Scientist: The target is an AraC family transcriptional regulator from Paracoccus siganidrum: MSAQFKQCFGVSIFGYLRRRRLEAARELLRREDDSVARIGYRVGFDSPAAFSTAYKRQFGHSPSQETRLAPLRR

The starting antibody Fv, numbered sequentially along each chain, is: VH: EVQLVQSGAEVKKPGESLRISCKGSGYTEDTGNVEWVRQMPGKGLEWMGDINLLTSETNYSPSFQGHVTISADKSISTAYLQWSSLKASDTAMYYCAREDDDIDLVLAYWGQGTLVTVSS VL: DIVMTQTPLSLPVTPGEPASISCKSSQSLFNKKVNIQQLTWYLQKPGQSPQLLIYWGSNRYSGVPDRFSGSGSGTDFTLKISRVEAEDVGVYYCQNDLYLPLTFGQGTKLEIK

Predicted structure:
């Protein structure tokens, strides 16, 4: 089962599920006002540190970087 | 332990092309953004843009959009800053910088700088 | 773009005396999504690359002497040196880390008089 999944999708079952959670987290970080820490917990991470580490590995930057802003306009 | 080593000083004429490099070593992962910062002679620091080493996504300061190209080669942990046609006003020191591994959004590691001189 | 305004631009100091540098931003640098003041201080010593001093408004980076301290919030930030030493000579920059494009203050040149 796990070997066949990896052959079809290029990752383990656990790696696939983690990737899906991180993609969901990125959408939430981009669309919502909720804190980075709370979004990490909402998508199933046990701690902000675990979330940040996994996010960096998948997206090449911390979840905090998704919170940067454009200057306000009138 | 993290080091950013930039390519050597350049003396060029207006209209010439140039690519300078920033090679990183000493990090656990080949991820994160490389930032480029310009310092004109006697002036302050200006953020030019960045590139994500993992995804190759770039951000440019509006002041530099269309004037320079930022690229990377992840296989050798190297970012590039490139001009297709240099101007005398491009004379400056150029730094690359990266985040600390554990402290988000903060440029902890800086290259030694590359001096680019553009003159007739 | 976020304007970062430093005062003073030139700061002559007698060794052993305190120094204080103000940095004001045109917008609040408090990021409520991470609960961080996204203001960074750098020192550029003569002939050297910038080096990180203070991050997130008030945290000293590893290896920075405890005579350096950062304070402030929102739009008003201060870097203090409790007792200036000769090695502290250089240009100090504050930086907006919250708004794109990232922006720096004009710099404060600290000199020994």
């Amino acid at each position: 089962m796990s070997a066949q999944f990896k052959q079809c999708f290029g990752v383990s079952i656990f790696g696939y599920l983690r990737r899906r959670r991180l993609e969901a987290a990125r959408e939430l970080l981009r669309r919502e006002d909720d804190s980075v820490a709370r979004i990490g917990y909402r998508v199933g991470f046990d701690s902000p540190a675990a979330f940040s580490t996994a996010y960096k590995r998948q997206f090449g930057h911390s979840p905090s970087q998704e919170t940067r802003l454009a200057p306000l306009r009138r | 332990e993290v080091q950013l080593v930039q390519s050597g000083a350049e003396v060029k004429k207006p209209g010439e092309s140039l690519r300078i490099s920033c090679k990183g070593s000493g990090y656990t992962e080949d991820t994160g953004n490389v930032e480029w910062v310009r310092q004109m002679p006697g002036k302050g620091l200006e953020w030019m843009g960045d590139i994500n080493l993992l995804t190759s996504e770039t951000n440019y300061s509006p002041s530099f959009q269309g004037h320079v190209t930022i690229s990377a080669d992840k296989s050798i942990s190297t970012a590039y800053l490139q001009w297709s046609s240099l101007k005398a006003s491009d004379t400056a020191m150029y730094y690359c910088a990266r985040e600390d591994d554990d402290i988000d959004l903060v440029l902890a590691y800086w290259g030694q700088g590359t001096l680019v001189t553009v003159s007739s | 773009d976020i304007v970062m305004t430093q005062t003073p631009l030139s700061l002559p100091v007698t060794p052993g005396e305190p120094a204080s540098i103000s940095c004001k931003s045109s917008q609040s640098l408090f990021n409520k999504k991470v609960n961080i003041q996204q203001l960074t201080w750098y020192l550029q010593k003569p002939g050297q690359s910038p080096q990180l001093l203070i991050y997130w408004g008030s945290n000293r980076y590893s290896g920075v002497p405890d005579r350096f301290s950062g304070s402030g919030s929102g739009t008003d930030f201060t870097l203090k040196i409790s007792r200036v030493e000769a090695e502290d000579v250089g240009v100090y920059y504050c930086q907006n880390d919250l708004y794109l494009p990232l922006t720096f203050g004009q710099g404060t040149k600290l000199e020994i008089k």

All structures and outcomes here are computed predictions, with no binding measured.

The first step is VH N33D. That CDR-H1 asparagine hydrogen-bonds to target Q65. What happens?

Colleague: The calculation is about indifferent, so the template stays. Aspartate keeps the bond, while VL K32 gains a salt bridge to target D33 and VH D104 loses one to target K56, perhaps an even trade.

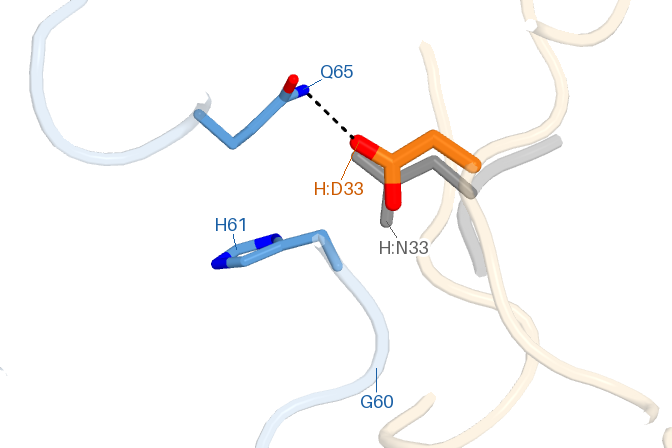
VH N33D near target G60, H61 and Q65, with the old side chain gray, the new one orange and target residues blue. The close-ups each come from a single predicted structure, whose polar contacts are dashed; the description keeps to bonds found in a majority of the models.

Scientist: Next is VH L54S + VL Y99R. The leucine rests on target F59 and G60, the tyrosine on L69, A70 and P71.

Colleague: The calculation disfavors the pair and finds no reliable pose. Losing nonpolar packing may matter, though neither mutation can be singled out.

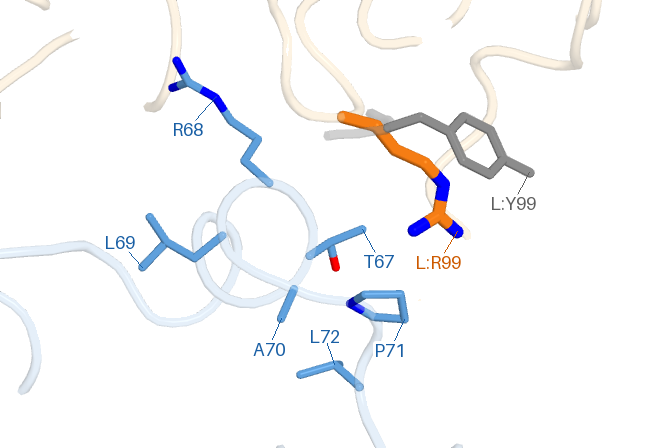
VL Y99R beside target residues T67 through L72.

Scientist: What about VH T31D + N33T? T31 lies against target G60, and N33 bonds to Q65.

Colleague: They are disfavored, and the placement becomes uncertain. Threonine may be too short to reach Q65, or the added charge may be poorly accommodated.

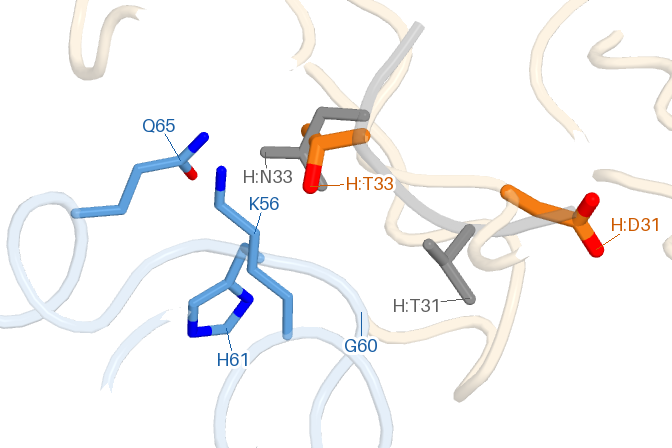
VH T31D + N33T with target K56, G60, H61 and Q65.

Scientist: And VH G32S + L105N? The glycine shares a backbone hydrogen bond with target G60, while the CDR-H3 leucine lies against S64 and Q65.

Colleague: This step is disfavored, with no dependable docking to inspect. Serine could restrict a backbone that needs glycine's freedom, and asparagine offers less nonpolar surface.

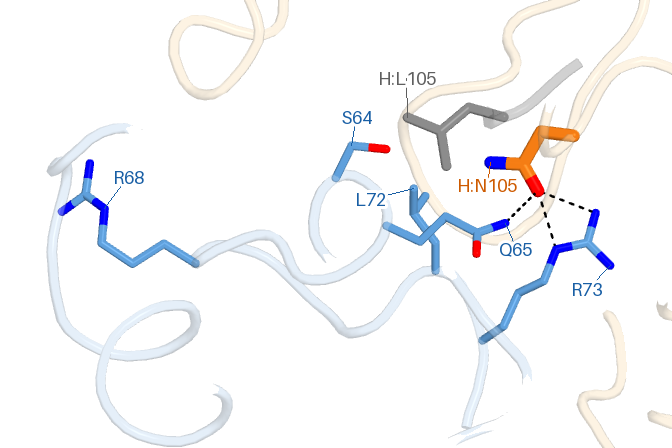
VH L105N with target S64, Q65, R68, L72 and R73.

Scientist: Take VH N52D + L105R. Besides that same leucine, this replaces a CDR-H2 asparagine that touches target G60 and hydrogen-bonds to H61 and the F59 backbone.

Colleague: The calculation disfavors it and cannot place the antibody with confidence. Aspartate cannot donate a bond to a backbone carbonyl, and arginine puts positive charge near target R68. Either could contribute.

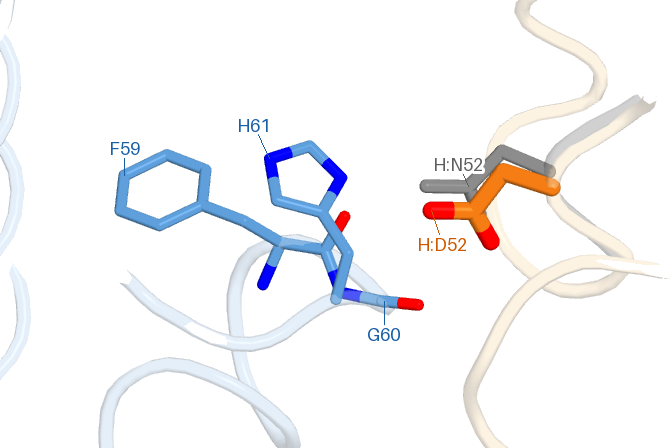
VH N52D, laid onto the template's pose, with target F59, G60 and H61.

Scientist: How does VH E99Q fare? The CDR-H3 glutamate only grazes target Q65.

Colleague: It is favored and becomes the template. Glutamine hydrogen-bonds to Q65, replacing VH N33 as its partner, and the VH L105 backbone bonds to target R68, although VH D104 loses its salt bridge to K56. A neutral amide that both donates and accepts bonds probably suits Q65 better than a charge.

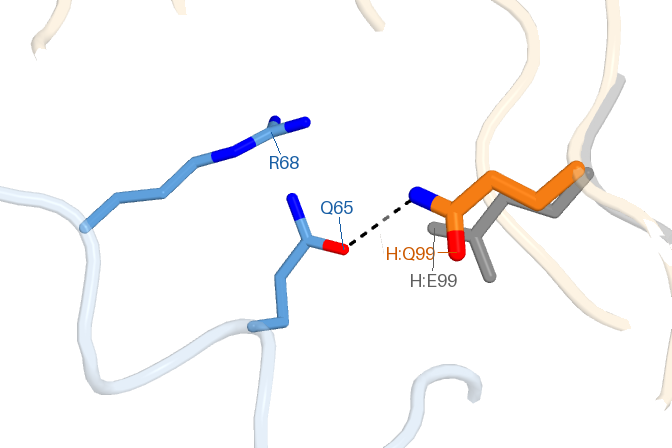
VH E99Q with target Q65 and R68.

Scientist: Now VL Q27I + L98M. Q27 touches target L72, and L98, in CDR-L3, packs against L69 and shares a backbone bond with it.

Colleague: The pair is disfavored. Isoleucine makes no lasting contact, and methionine merely brushes target R68 and L69. The lost backbone pairing is a plausible cause.

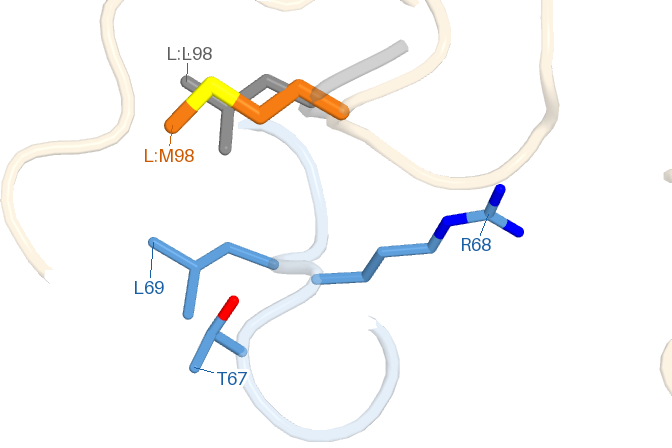
VL L98M with target T67, R68 and L69.

Scientist: Then VH T31I + VL Y99H, replacing the threonine on target G60 and the tyrosine across L69, A70 and P71?

Colleague: The calculation favors this, and both mutations enter the template. Isoleucine settles against target K56, histidine scarcely meets L69, and VH E35 gains a salt bridge to target R68. The new contacts may outweigh the tyrosine's packing, but neither mutation earns the credit alone.

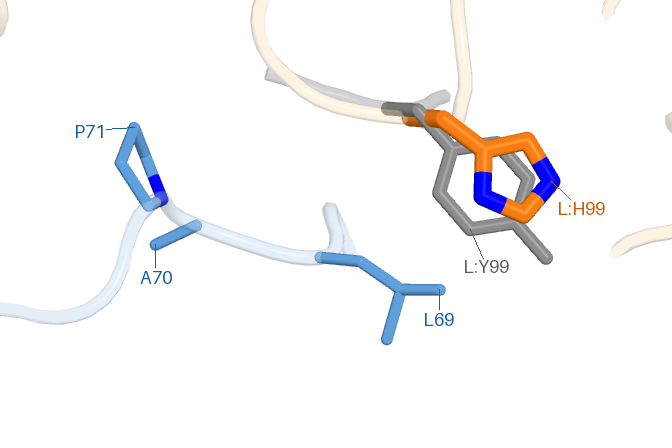
VL Y99H with target L69, A70 and P71.

Scientist: What of VH L105K? The leucine now lies against target S64, Q65 and R68, with its backbone bonded to R68.

Colleague: It is strongly disfavored, and no trustworthy pose emerges. Lysine may be repelled by R68, but since the asparagine and arginine variants also lost their poses, a need for nonpolar packing fits more broadly.

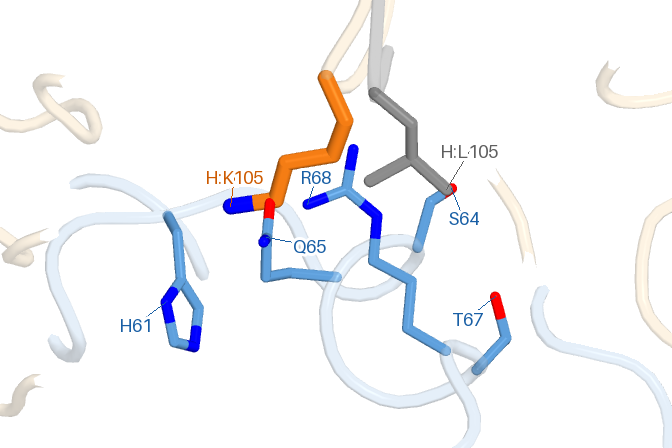
VH L105K, laid onto the template's pose, with target H61, S64, Q65, T67 and R68.

Scientist: Consider VL V34L + D97Q. The valine touches target V36, and the aspartate's backbone bonds to R68.

Colleague: That step is disfavored by the calculation. Leucine additionally reaches target S64 and glutamine adds a bond to R68, yet VH L105 and VL L100 lose their hold on R68. The larger side chains may disturb the fit around it.

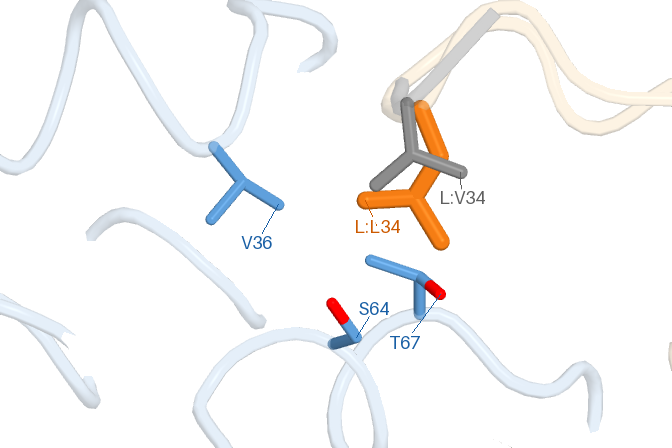
VL V34L with target V36, S64 and T67.

Scientist: Next comes VH E29D + VL K33R. E29 forms a salt bridge with target R57. K33, in CDR-L1, bonds to the target backbone at E32 and V36 and lies against D33 and T67.

Colleague: Favored, so both are carried forward. Aspartate has no stable contact, but arginine keeps the lysine's contacts and adds bonds to the target backbone at L29 and D34. VH E57 also gains a salt bridge to target R30. Arginine's multiple donors plausibly suit this cluster of carbonyls, though its effect is not isolated.

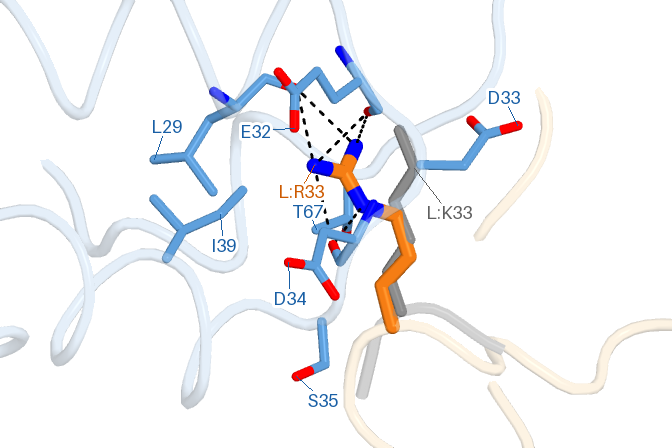
VL K33R with target L29, E32, D33, D34, S35, I39 and T67.

Scientist: And VL N31H, where the asparagine hydrogen-bonds to target T67?

Colleague: The calculation disfavors it heavily. Histidine keeps that bond and adds one to the target S64 backbone, and VH D29 pairs with R57. However, the salt bridges from VH E35 to target R68 and VH E57 to R30 vanish, as does VH D104's bond to S62. The bulkier ring may shift the whole antibody.

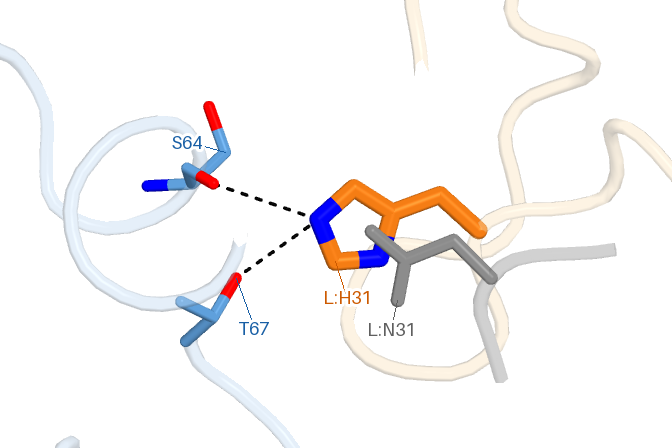
VL N31H with target S64 and T67.

Scientist: What about VH G32R + D102S? The glycine now only skims target G60, and D102 has no regular partner.

Colleague: They are disfavored by a wide margin. Serine finds no partner either, while arginine lands near the positive target K56, suggesting repulsion. VH E57's salt bridge and VH L105's backbone bond also disappear.

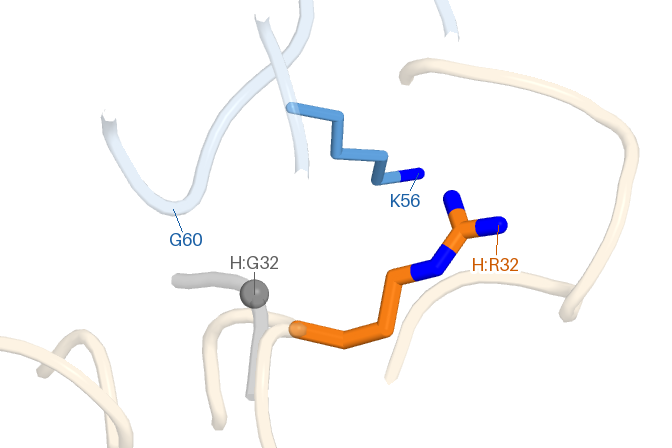
VH G32R with target K56 and G60.

Scientist: Take VH N52P + VL L102F. N52 still holds target F59, G60 and H61, and L102 rests on R68.

Colleague: The calculation strongly disfavors the combination. Proline hardly touches H61 and cannot supply asparagine's hydrogen bonds. Phenylalanine stays on R68, but VL L100 loses contact there, so crowding may contribute too.

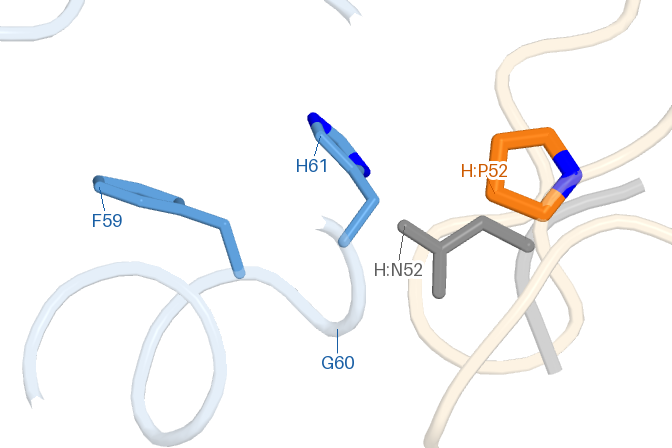
VH N52P with target F59, G60 and H61.

Scientist: And VH N33D + VL L98M? N33 now bonds to target H61, while L98 still pairs with L69.

Colleague: This is sharply disfavored. Aspartate bonds to target Q65 instead, and methionine again loses the L69 pairing. VH N52 trades its F59 and H61 bonds for one to G60, and R68's salt bridge passes from VH E35 to VL D97. Methionine is suspect, having appeared in two disfavored steps, but N33D was neutral only on an earlier template.

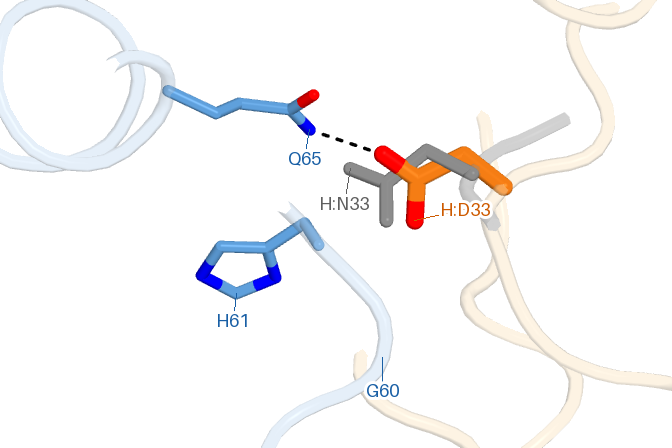
VH N33D with target G60, H61 and Q65.

Scientist: Which design comes out best overall?

Colleague: The one carrying VH E29D + T31I + E99Q and VL K33R + Y99H, which the calculation favors far above the start, with a confidently predicted interface: VH: EVQLVQSGAEVKKPGESLRISCKGSGYTDDIGNVEWVRQMPGKGLEWMGDINLLTSETNYSPSFQGHVTISADKSISTAYLQWSSLKASDTAMYYCARQDDDIDLVLAYWGQGTLVTVSS VL: DIVMTQTPLSLPVTPGEPASISCKSSQSLFNKRVNIQQLTWYLQKPGQSPQLLIYWGSNRYSGVPDRFSGSGSGTDFTLKISRVEAEDVGVYYCQNDLHLPLTFGQGTKLEIK

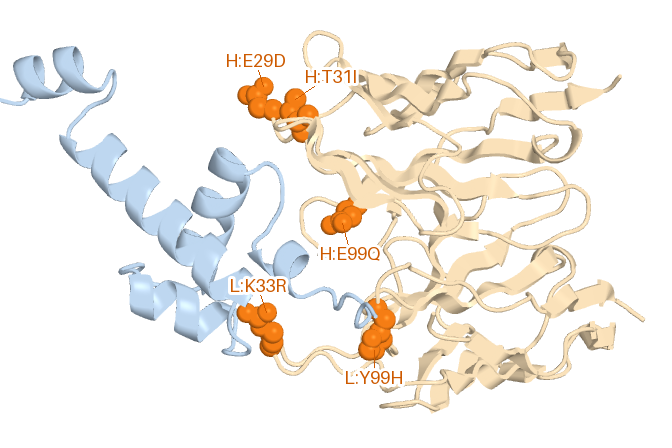
The final complex, with the target pale blue, the binder pale orange and side chains that differ from the start as orange spheres.

Scientist: So what does this target want from a binder?

Colleague: The predictions favor surrounding target R68 with leucines at VH 105, VL 100 and VL 102, plus an acid at VH 35. VL L98 and L100 pair with the target L69 backbone. Amides suit the polar sites: VH Q99 for target Q65, VL N31 for T67, and VH N33 and N52 for the F59 to H61 stretch, where VH L54 adds packing. The target backbone at L29, E32 and D34 appears to suit arginine at VL 33, while acids at VH 57 and 104 engage target R30 and the serines S62 and S64.

The predictions argue against polar or charged replacements for VH L105, a bulky ring at VL 31 and, less certainly, positive charge near target K56 or replacing VH N52 or VL L98. An extra local bond seems not to pay when it loosens the contacts around target R68.